Student: A tyrosine on the target, a DUF5680 domain-containing protein, lies against three strands of our 77-residue minibinder.

The target sequence is: MTSDTLIKADTDVLASFLVEAKRKTYAANGESGEERRADGGRELTYESGQFLYRDRYYGFNPFVGQELVFKKGQCIWAMNYYGEVSPEVVDVKAVYAFLKAALREVDTRNPFRGPYNFTDEKYSYQNVCGGNVERFNGREVIKRGDFEIYKLSYQGGLVKI

The starting binder is: QYENLPAEFVEGDFEVLAVIEKDLKTGKTRIVPIQIRDLKTGKTYNVTSKDKPGKVVDKDGKLVNDPALKELLKKLQ

Folding the sequences together gives this model.
């Protein structure tokens, strides 16, 4: 087994773990529990095997956050994000409920946020990402009709000591 | 595991926003259209990404049965 083969196998496992973690935290919709931190942040965690996933974020609108994956206590992967709902939107929580529904559809094709598209009768979600689990960046938006009412930028990848 | 490449291009009378998706295990690629803008009318459409083939919906999420858009999606497959 070559070094490249081992690296690819590790990233497949990482991508699967990310999907598992996100579904267990996002899909739980409060079942896993969100912990309030002393600095005002909110945190979700998930553990399976050798991996620990942590998503910590701040604010309501806009919001900023970071997802980390640890292996044996060492951070090996990170994603930063910054998102906001347009100021003219009255029902921000409705937009976030739709966002959660989109994020529930995460899979290993794009394990960072939601699918490329997700639509209901009121909103549409788009997610355009470049790269792979080792190094990526992307942008997700939600529209109501022709109007962009939510945007988030994200980036991340593997972390080396 | 997948490699993604954002792409924007013109095909006929349409401007297409897409992701070029490469399956790193098989080396196979596919174009996943996300949004289409009709250059003649200025109207935009979304393309469902989980359907096979993708379905075209308008800004309100309603299915669009336009032969030109079906033809476009065939060309991108």

What surrounds that tyrosine?

Tutor: Tyr116 sits in a loop near Arg109 and the strand running through Gln126, Val128 and Cys129. As we talk, Thr11, Asp12 and everything numbered above 100 belong to the target, the rest to the binder. All structures and binding outcomes here are computed rather than measured. Each mutant is compared with the template, the best design so far.

Student: Binder Leu5 grazes Cys129, and Thr48 has no lasting target contact. Which way, if any, would Leu5 to Glu with Thr48 to Asp move binding?

Tutor: Upward, in the prediction, so this becomes the template. Glu5 still grazes Cys129 and Asp48 brushes Asn117. Elsewhere, Asn4 settles against Tyr116 and Val19 against Val128, though hydrogen bonds to Asn117 are lost. This mutant alone cannot separate the two mutations.

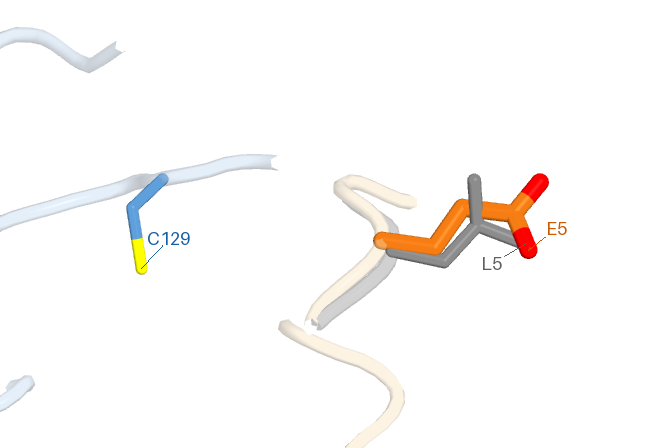
Leu5 to Glu beside Cys129, with the old side chain gray, the new one orange and the target blue. Each close-up shows one of several predicted models, with close polar atoms joined by dashes; the text counts only contacts that most of the models share.

Student: Tyr2 rests on Thr108 and Arg109, and Ile34 on Tyr116 and Gln126; Gln35 hydrogen-bonds to Lys143, and Asp48 brushes Asn117. Does combining Tyr2 to Arg, Ile34 to Tyr, Gln35 to Tyr and Asp48 to Ser outperform the template?

Tutor: No, it is predicted to underperform. Tyr34 adds Val128, but Tyr35 loses the Lys143 bond, Ser48 loses contact, and Arg2 lies against Arg109. The lost bond and adjacent positive charges may both contribute.

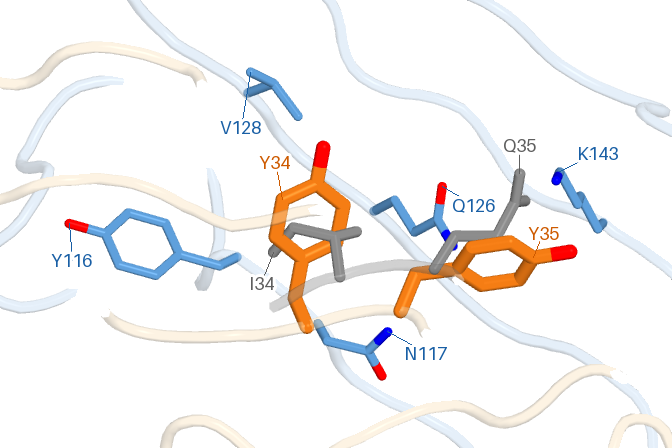
Ile34 to Tyr and Gln35 to Tyr near target Tyr116, Gln126 and Lys143.

Student: Val57 just reaches Thr119. How does Val57 to Phe look for binding?

Tutor: Unremarkable, with predicted binding about unchanged, so the template stays. The ring also only skims Thr119, so it probably buries little extra surface.

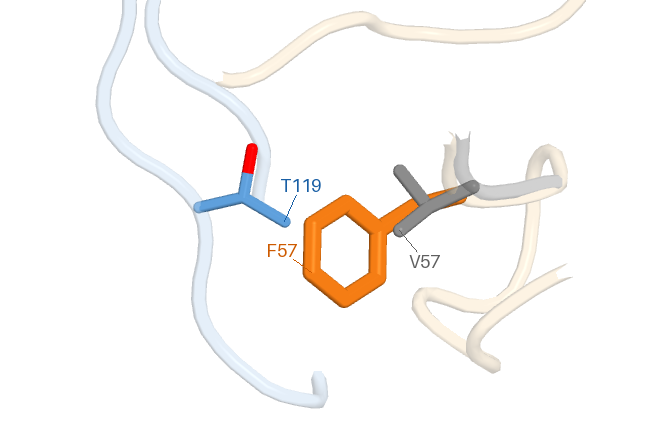
Val57 to Phe beside target Thr119.

Student: Glu21 lies against Arg109 and Tyr116, forming a salt bridge and a hydrogen bond respectively. With Glu21 to Leu, would the binder hold on more firmly?

Tutor: Yes, more firmly as modelled, and this becomes the template. Leu21 gives up both polar bonds but stays against Arg109, while Asn4 gains contacts with Gly130 and Gly131. Perhaps leucine suits arginine's hydrocarbon stem and avoids the cost of stripping water from a charge.

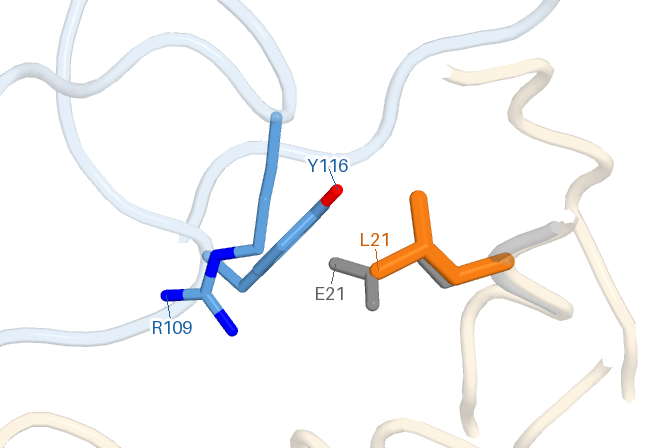
Glu21 to Leu beside target Arg109 and Tyr116.

Student: Tyr2 touches Thr108 and Arg109, Glu3 touches Gly131 and bonds to Asn132, Leu21 meets Arg109, and Val32 meets Tyr116. How do Tyr2 to Trp, Glu3 to Asp, Leu21 to Phe and Val32 to Ser together alter recognition?

Tutor: Predicted recognition worsens greatly. Trp2 loses Thr108 and Asp3 loses Gly131. Phe21 and Ser32 both touch Tyr116, but Asn4 no longer nestles against it. Disturbed packing around that tyrosine is plausible, though no single mutation can be blamed.

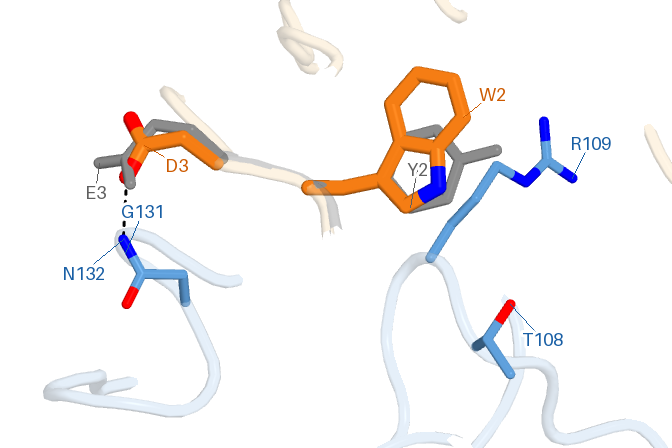
Tyr2 to Trp and Glu3 to Asp near target Thr108, Arg109, Gly131 and Asn132.

Student: Ile34 contacts Tyr116 and Gln126, and its backbone bonds to Asn117. In what direction would Ile34 to Val move binding?

Tutor: Neither; predicted binding stays about level, and the template keeps isoleucine. Of those partners, valine retains only Gln126, but new bonds from Asn46 to Ser124 and Lys143 may compensate.

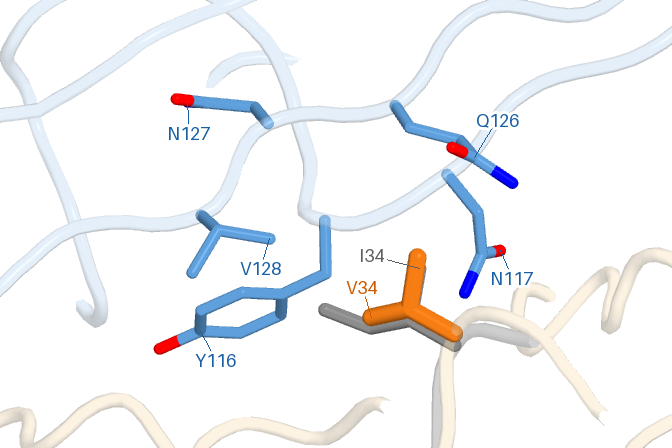
Ile34 to Val near target Tyr116, Asn117 and Gln126.

Student: Glu3 lies on Gly131 and hydrogen-bonds to Asn132. Is it fair to say Glu3 to Gln outperforms the template?

Tutor: No, computed performance is on par. Glutamine preserves both contacts, suggesting that the charge is dispensable.

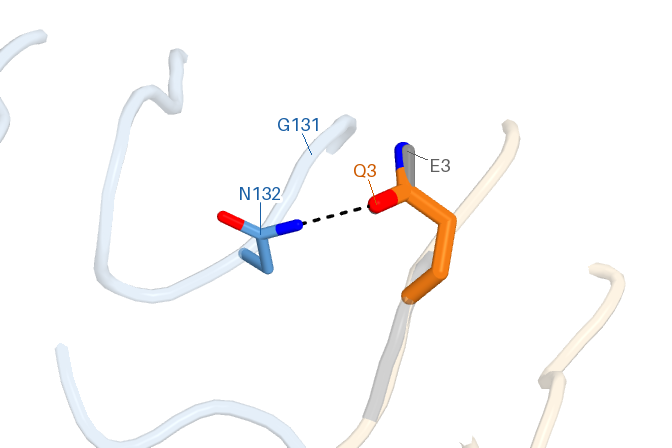
Glu3 to Gln beside target Gly131 and Asn132.

Student: Gln1 bonds to Thr11 and Asp12 and touches Val133. Asn4 bonds to Tyr116 and the backbones of Arg109 and Gly131, and touches Cys129 and Gly130. How does Gln1 to Tyr with Asn4 to Glu look?

Tutor: Very poor; predicted binding deteriorates sharply, and the binder cannot be placed reliably. Glutamate's side chain cannot donate hydrogen bonds as asparagine's does, which might break that network, but Tyr1 could also be responsible.

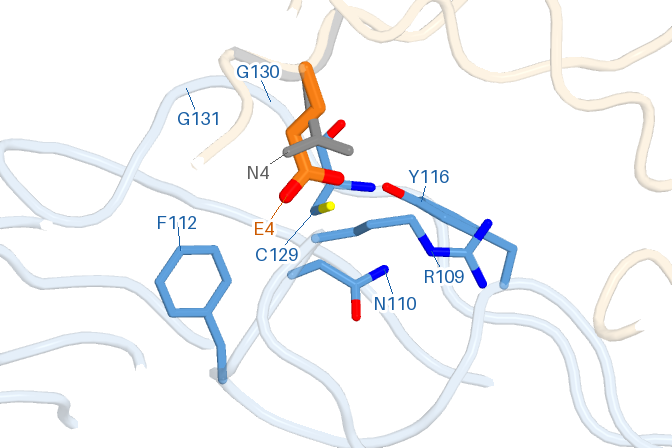
Asn4 to Glu, laid onto the template's pose, near target Arg109, Tyr116 and Gly131.

Student: Given those same bonds to Arg109, Tyr116 and Gly131, would Asn4 to His grip more firmly?

Tutor: No, the expected grip is about as firm, so asparagine stays. Histidine keeps the bonds and adds contact with Phe112, while Leu21 loses Arg109. Its ring can donate and accept hydrogen bonds, which probably lets it stand in.

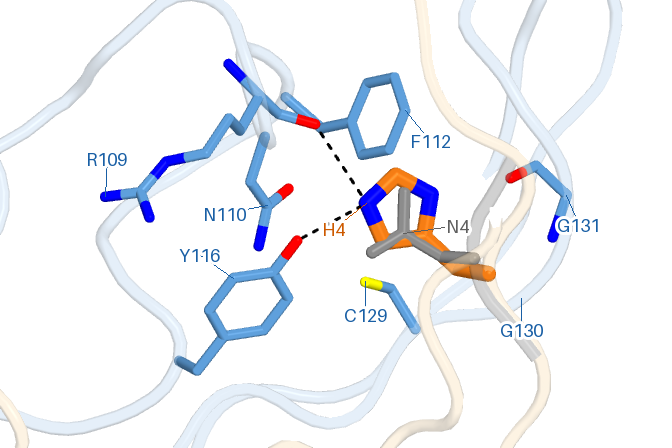
Asn4 to His among target Arg109, Phe112, Tyr116 and Gly131.

Student: Leu21 leans on Arg109, and Lys50 forms a salt bridge with Glu105. How does Leu21 to Tyr with Lys50 to Tyr alter recognition?

Tutor: It worsens greatly in the prediction, leaving no dependable arrangement to inspect. Crowding at position 21 or the removal of lysine's charge are possibilities only.

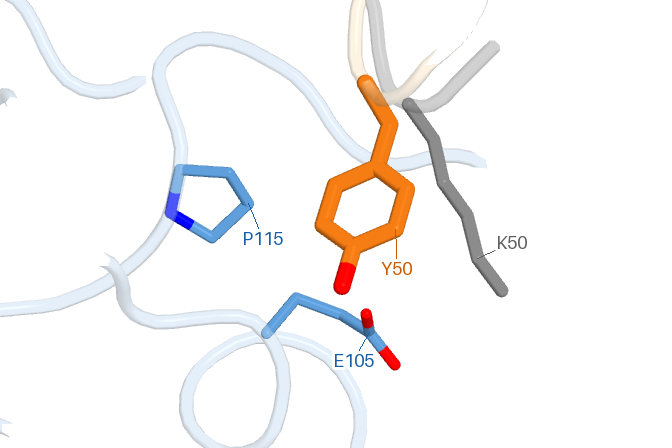
Lys50 to Tyr, laid onto the template's pose, near target Glu105 and Pro115.

Student: Lys59, in a binder loop, rests against Gly145 and Asp146. Which way would Lys59 to Phe move binding?

Tutor: Steeply downward, as computed, and the binder's position becomes uncertain. A flexible, positive side chain probably suits this acidic turn better than a rigid, oily ring.

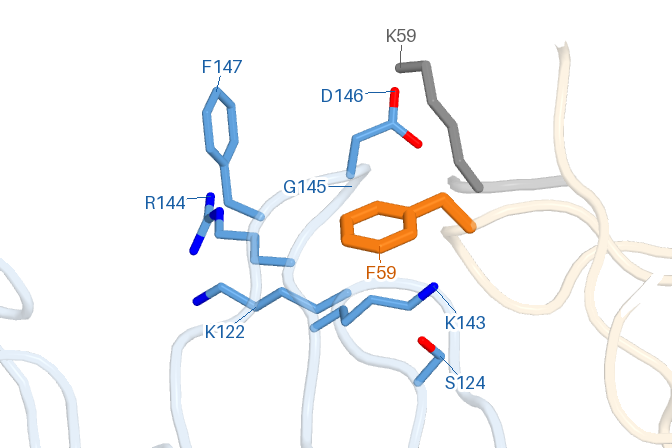
Lys59 to Phe, laid onto the template's pose, near target Gly145 and Asp146.

Student: Ile34 contacts Tyr116, Asn117 and Gln126, and Gln35 bonds to Gln126 and Lys143. Arg37 and the helix residue Glu71 have no regular target partners. Does combining Ile34 to Val, Gln35 to Glu, Arg37 to Lys and Glu71 to Asp outperform the template?

Tutor: Yes, it is predicted to, and all four carry forward. Val34 touches Tyr116 and Gln126, Glu35 keeps the Gln126 bond and forms a salt bridge with Lys143, and Asn46 gains bonds to Ser124 and Lys143. Since Val34 alone is neutral, the charge pair is an attractive explanation, but nothing isolates it.

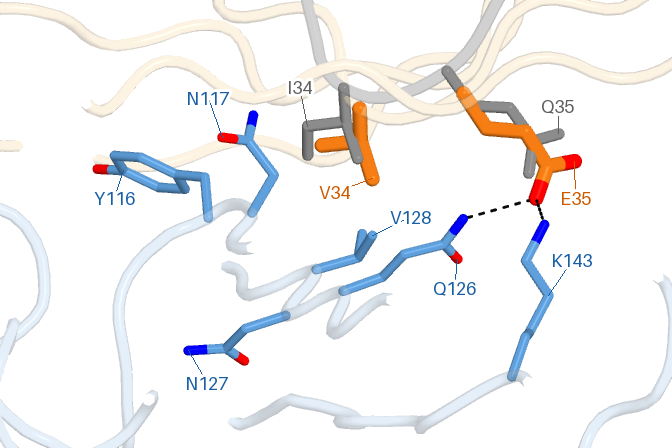
Ile34 to Val and Gln35 to Glu near target Tyr116, Gln126 and Lys143.

Student: Leu17 touches Val128, Val34 meets Tyr116 and Gln126, Val47 skims Asn117 and Thr119, and Ser49 bonds to Asn117. How do Leu17 to Trp, Val34 to Lys, Val47 to Thr and Ser49 to Glu look together?

Tutor: Very poor; modelled binding falls sharply, with no trustworthy placement. Added bulk and charge may disrupt the nonpolar patch around Tyr116 and Val128, though the four effects are entangled.

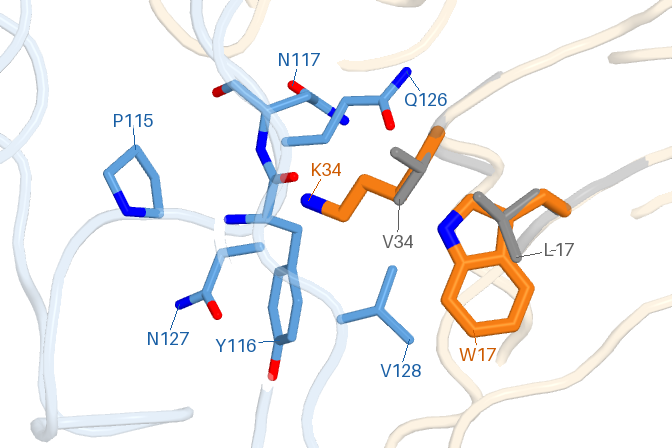
Leu17 to Trp and Val34 to Lys, laid onto the template's pose, near target Tyr116, Gln126 and Val128.

Student: Glu5 only brushes Cys129 and Gly130. Would reverting Glu5 to Leu give a firmer hold?

Tutor: No, the predicted hold is less firm, which supports Glu5 in its own right. Leucine still brushes Cys129, while Asp48 loses its bonds to Thr119. The contacts at position 5 don't explain the difference.

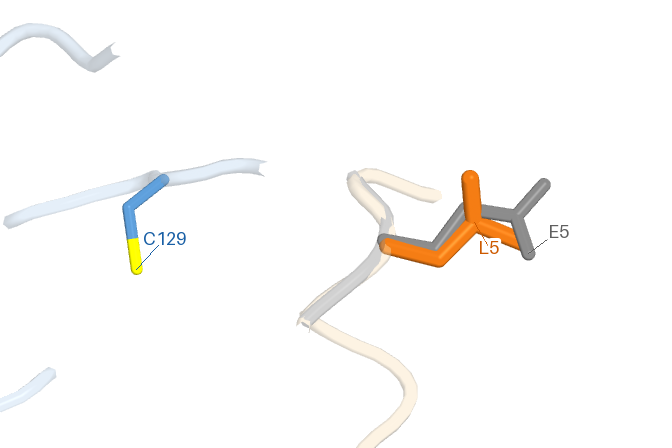
Glu5 to Leu beside target Cys129.

Student: Val47 skims Asn117 and Thr119, and Asp48 bonds to Thr119's side chain and backbone. How does Val47 to Tyr with Asp48 to Thr alter recognition?

Tutor: Computed recognition worsens. Tyr47 makes a backbone bond to Asn117, but Thr48 merely grazes that residue, and Asn46 loses Ser124. Losing the carboxylate's bonds to Thr119 may be part of the cost.

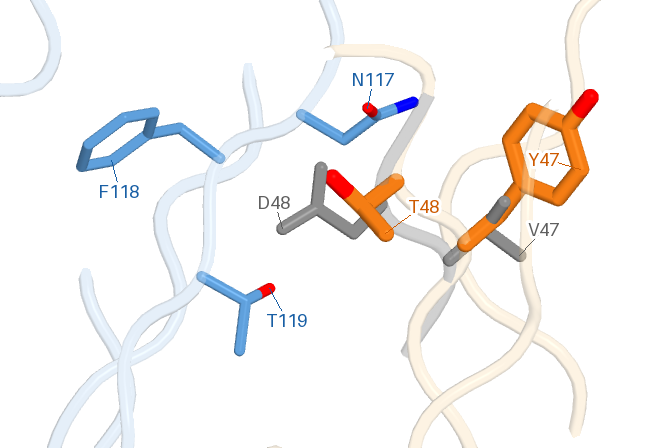
Val47 to Tyr and Asp48 to Thr near target Asn117, Phe118 and Thr119.

Student: Tyr2 meets Arg109, Pro6 spans Val128 to Gly130, Glu35 pairs with Gln126 and Lys143, and Lys50 now touches Phe118. Where would Tyr2 to Trp, Pro6 to Leu, Glu35 to Asp and Lys50 to Arg move binding?

Tutor: Far downward, by prediction. Trp2 keeps Arg109 and Arg50 adds a bond to Thr119, but Leu6 retains only Val128, Asp35 loses the salt bridge, and Asn4 loses its packing. Aspartate may be too short, and proline may help seat the first strand.

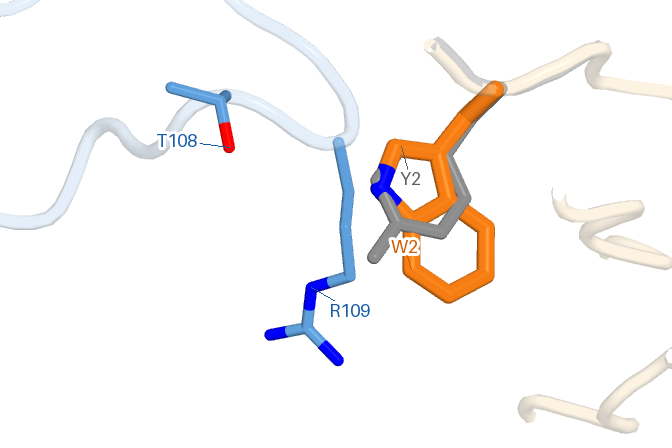
Tyr2 to Trp beside target Thr108 and Arg109.

Student: Val32 rests on Tyr116, and Asp48 bonds to Thr119. Does Val32 to Gly with Asp48 to Phe outperform the template?

Tutor: No, it is predicted to underperform badly. Gly32 loses contact, Phe48 touches Thr119 without hydrogen bonds, and Asn4 loses packing against Tyr116 and Gly130. Uncovering the tyrosine and removing polar bonds could both matter.

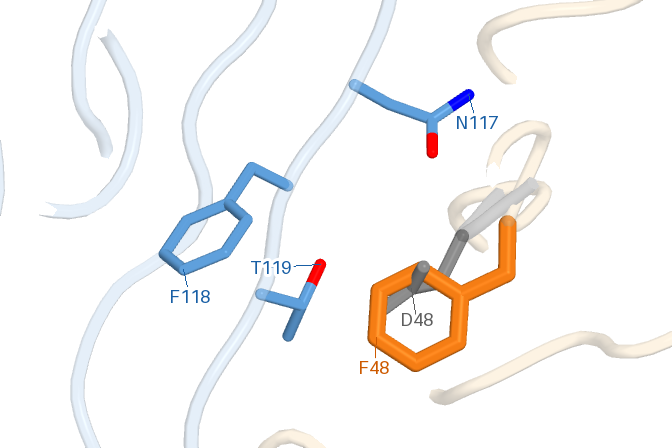
Asp48 to Phe near target Asn117, Phe118 and Thr119.

Student: Which design comes out best overall?

Tutor: The one carrying Glu5, Leu21, Val34, Glu35, Lys37, Asp48 and Asp71. Its predicted binding is far better than the starting binder's, and its interface is modelled with confidence.

Its sequence is: QYENEPAEFVEGDFEVLAVILKDLKTGKTRIVPVEIKDLKTGKTYNVDSKDKPGKVVDKDGKLVNDPALKDLLKKLQ

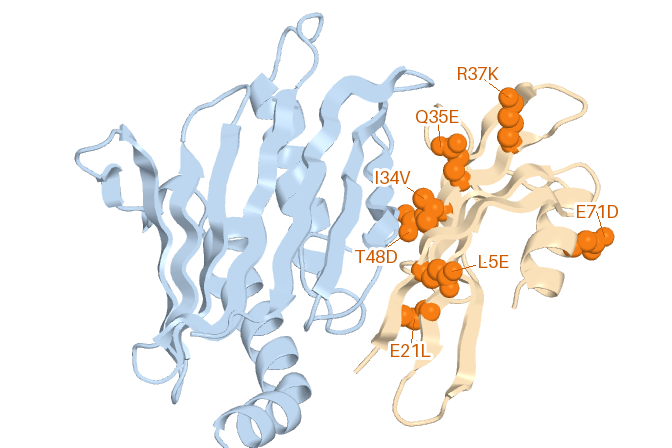
The whole final complex, with the target pale blue, the binder pale orange and side chains that differ from the start as orange spheres.

Student: What does this target want from a binder?

Tutor: The predictions favor modest nonpolar side chains over Tyr116 and Val128, supplied by Pro6, Leu17, Val19, Val32 and valine or isoleucine at 34, with Leu21 against Arg109. Position 4 suits a hydrogen-bond donor such as asparagine or histidine, and position 3 takes glutamate or glutamine. Around that centre, they favor Glu35 by Lys143, Asp48 by Thr119, Lys59 by Asp146, and glutamate over leucine at 5.

They disfavor phenylalanine at 59. Less certainly, because those mutations come in groups, they argue against glutamate at 4, aromatic rings at 21, glycine or serine at 32, lysine at 34, and replacing Pro6, Glu35 or Asp48.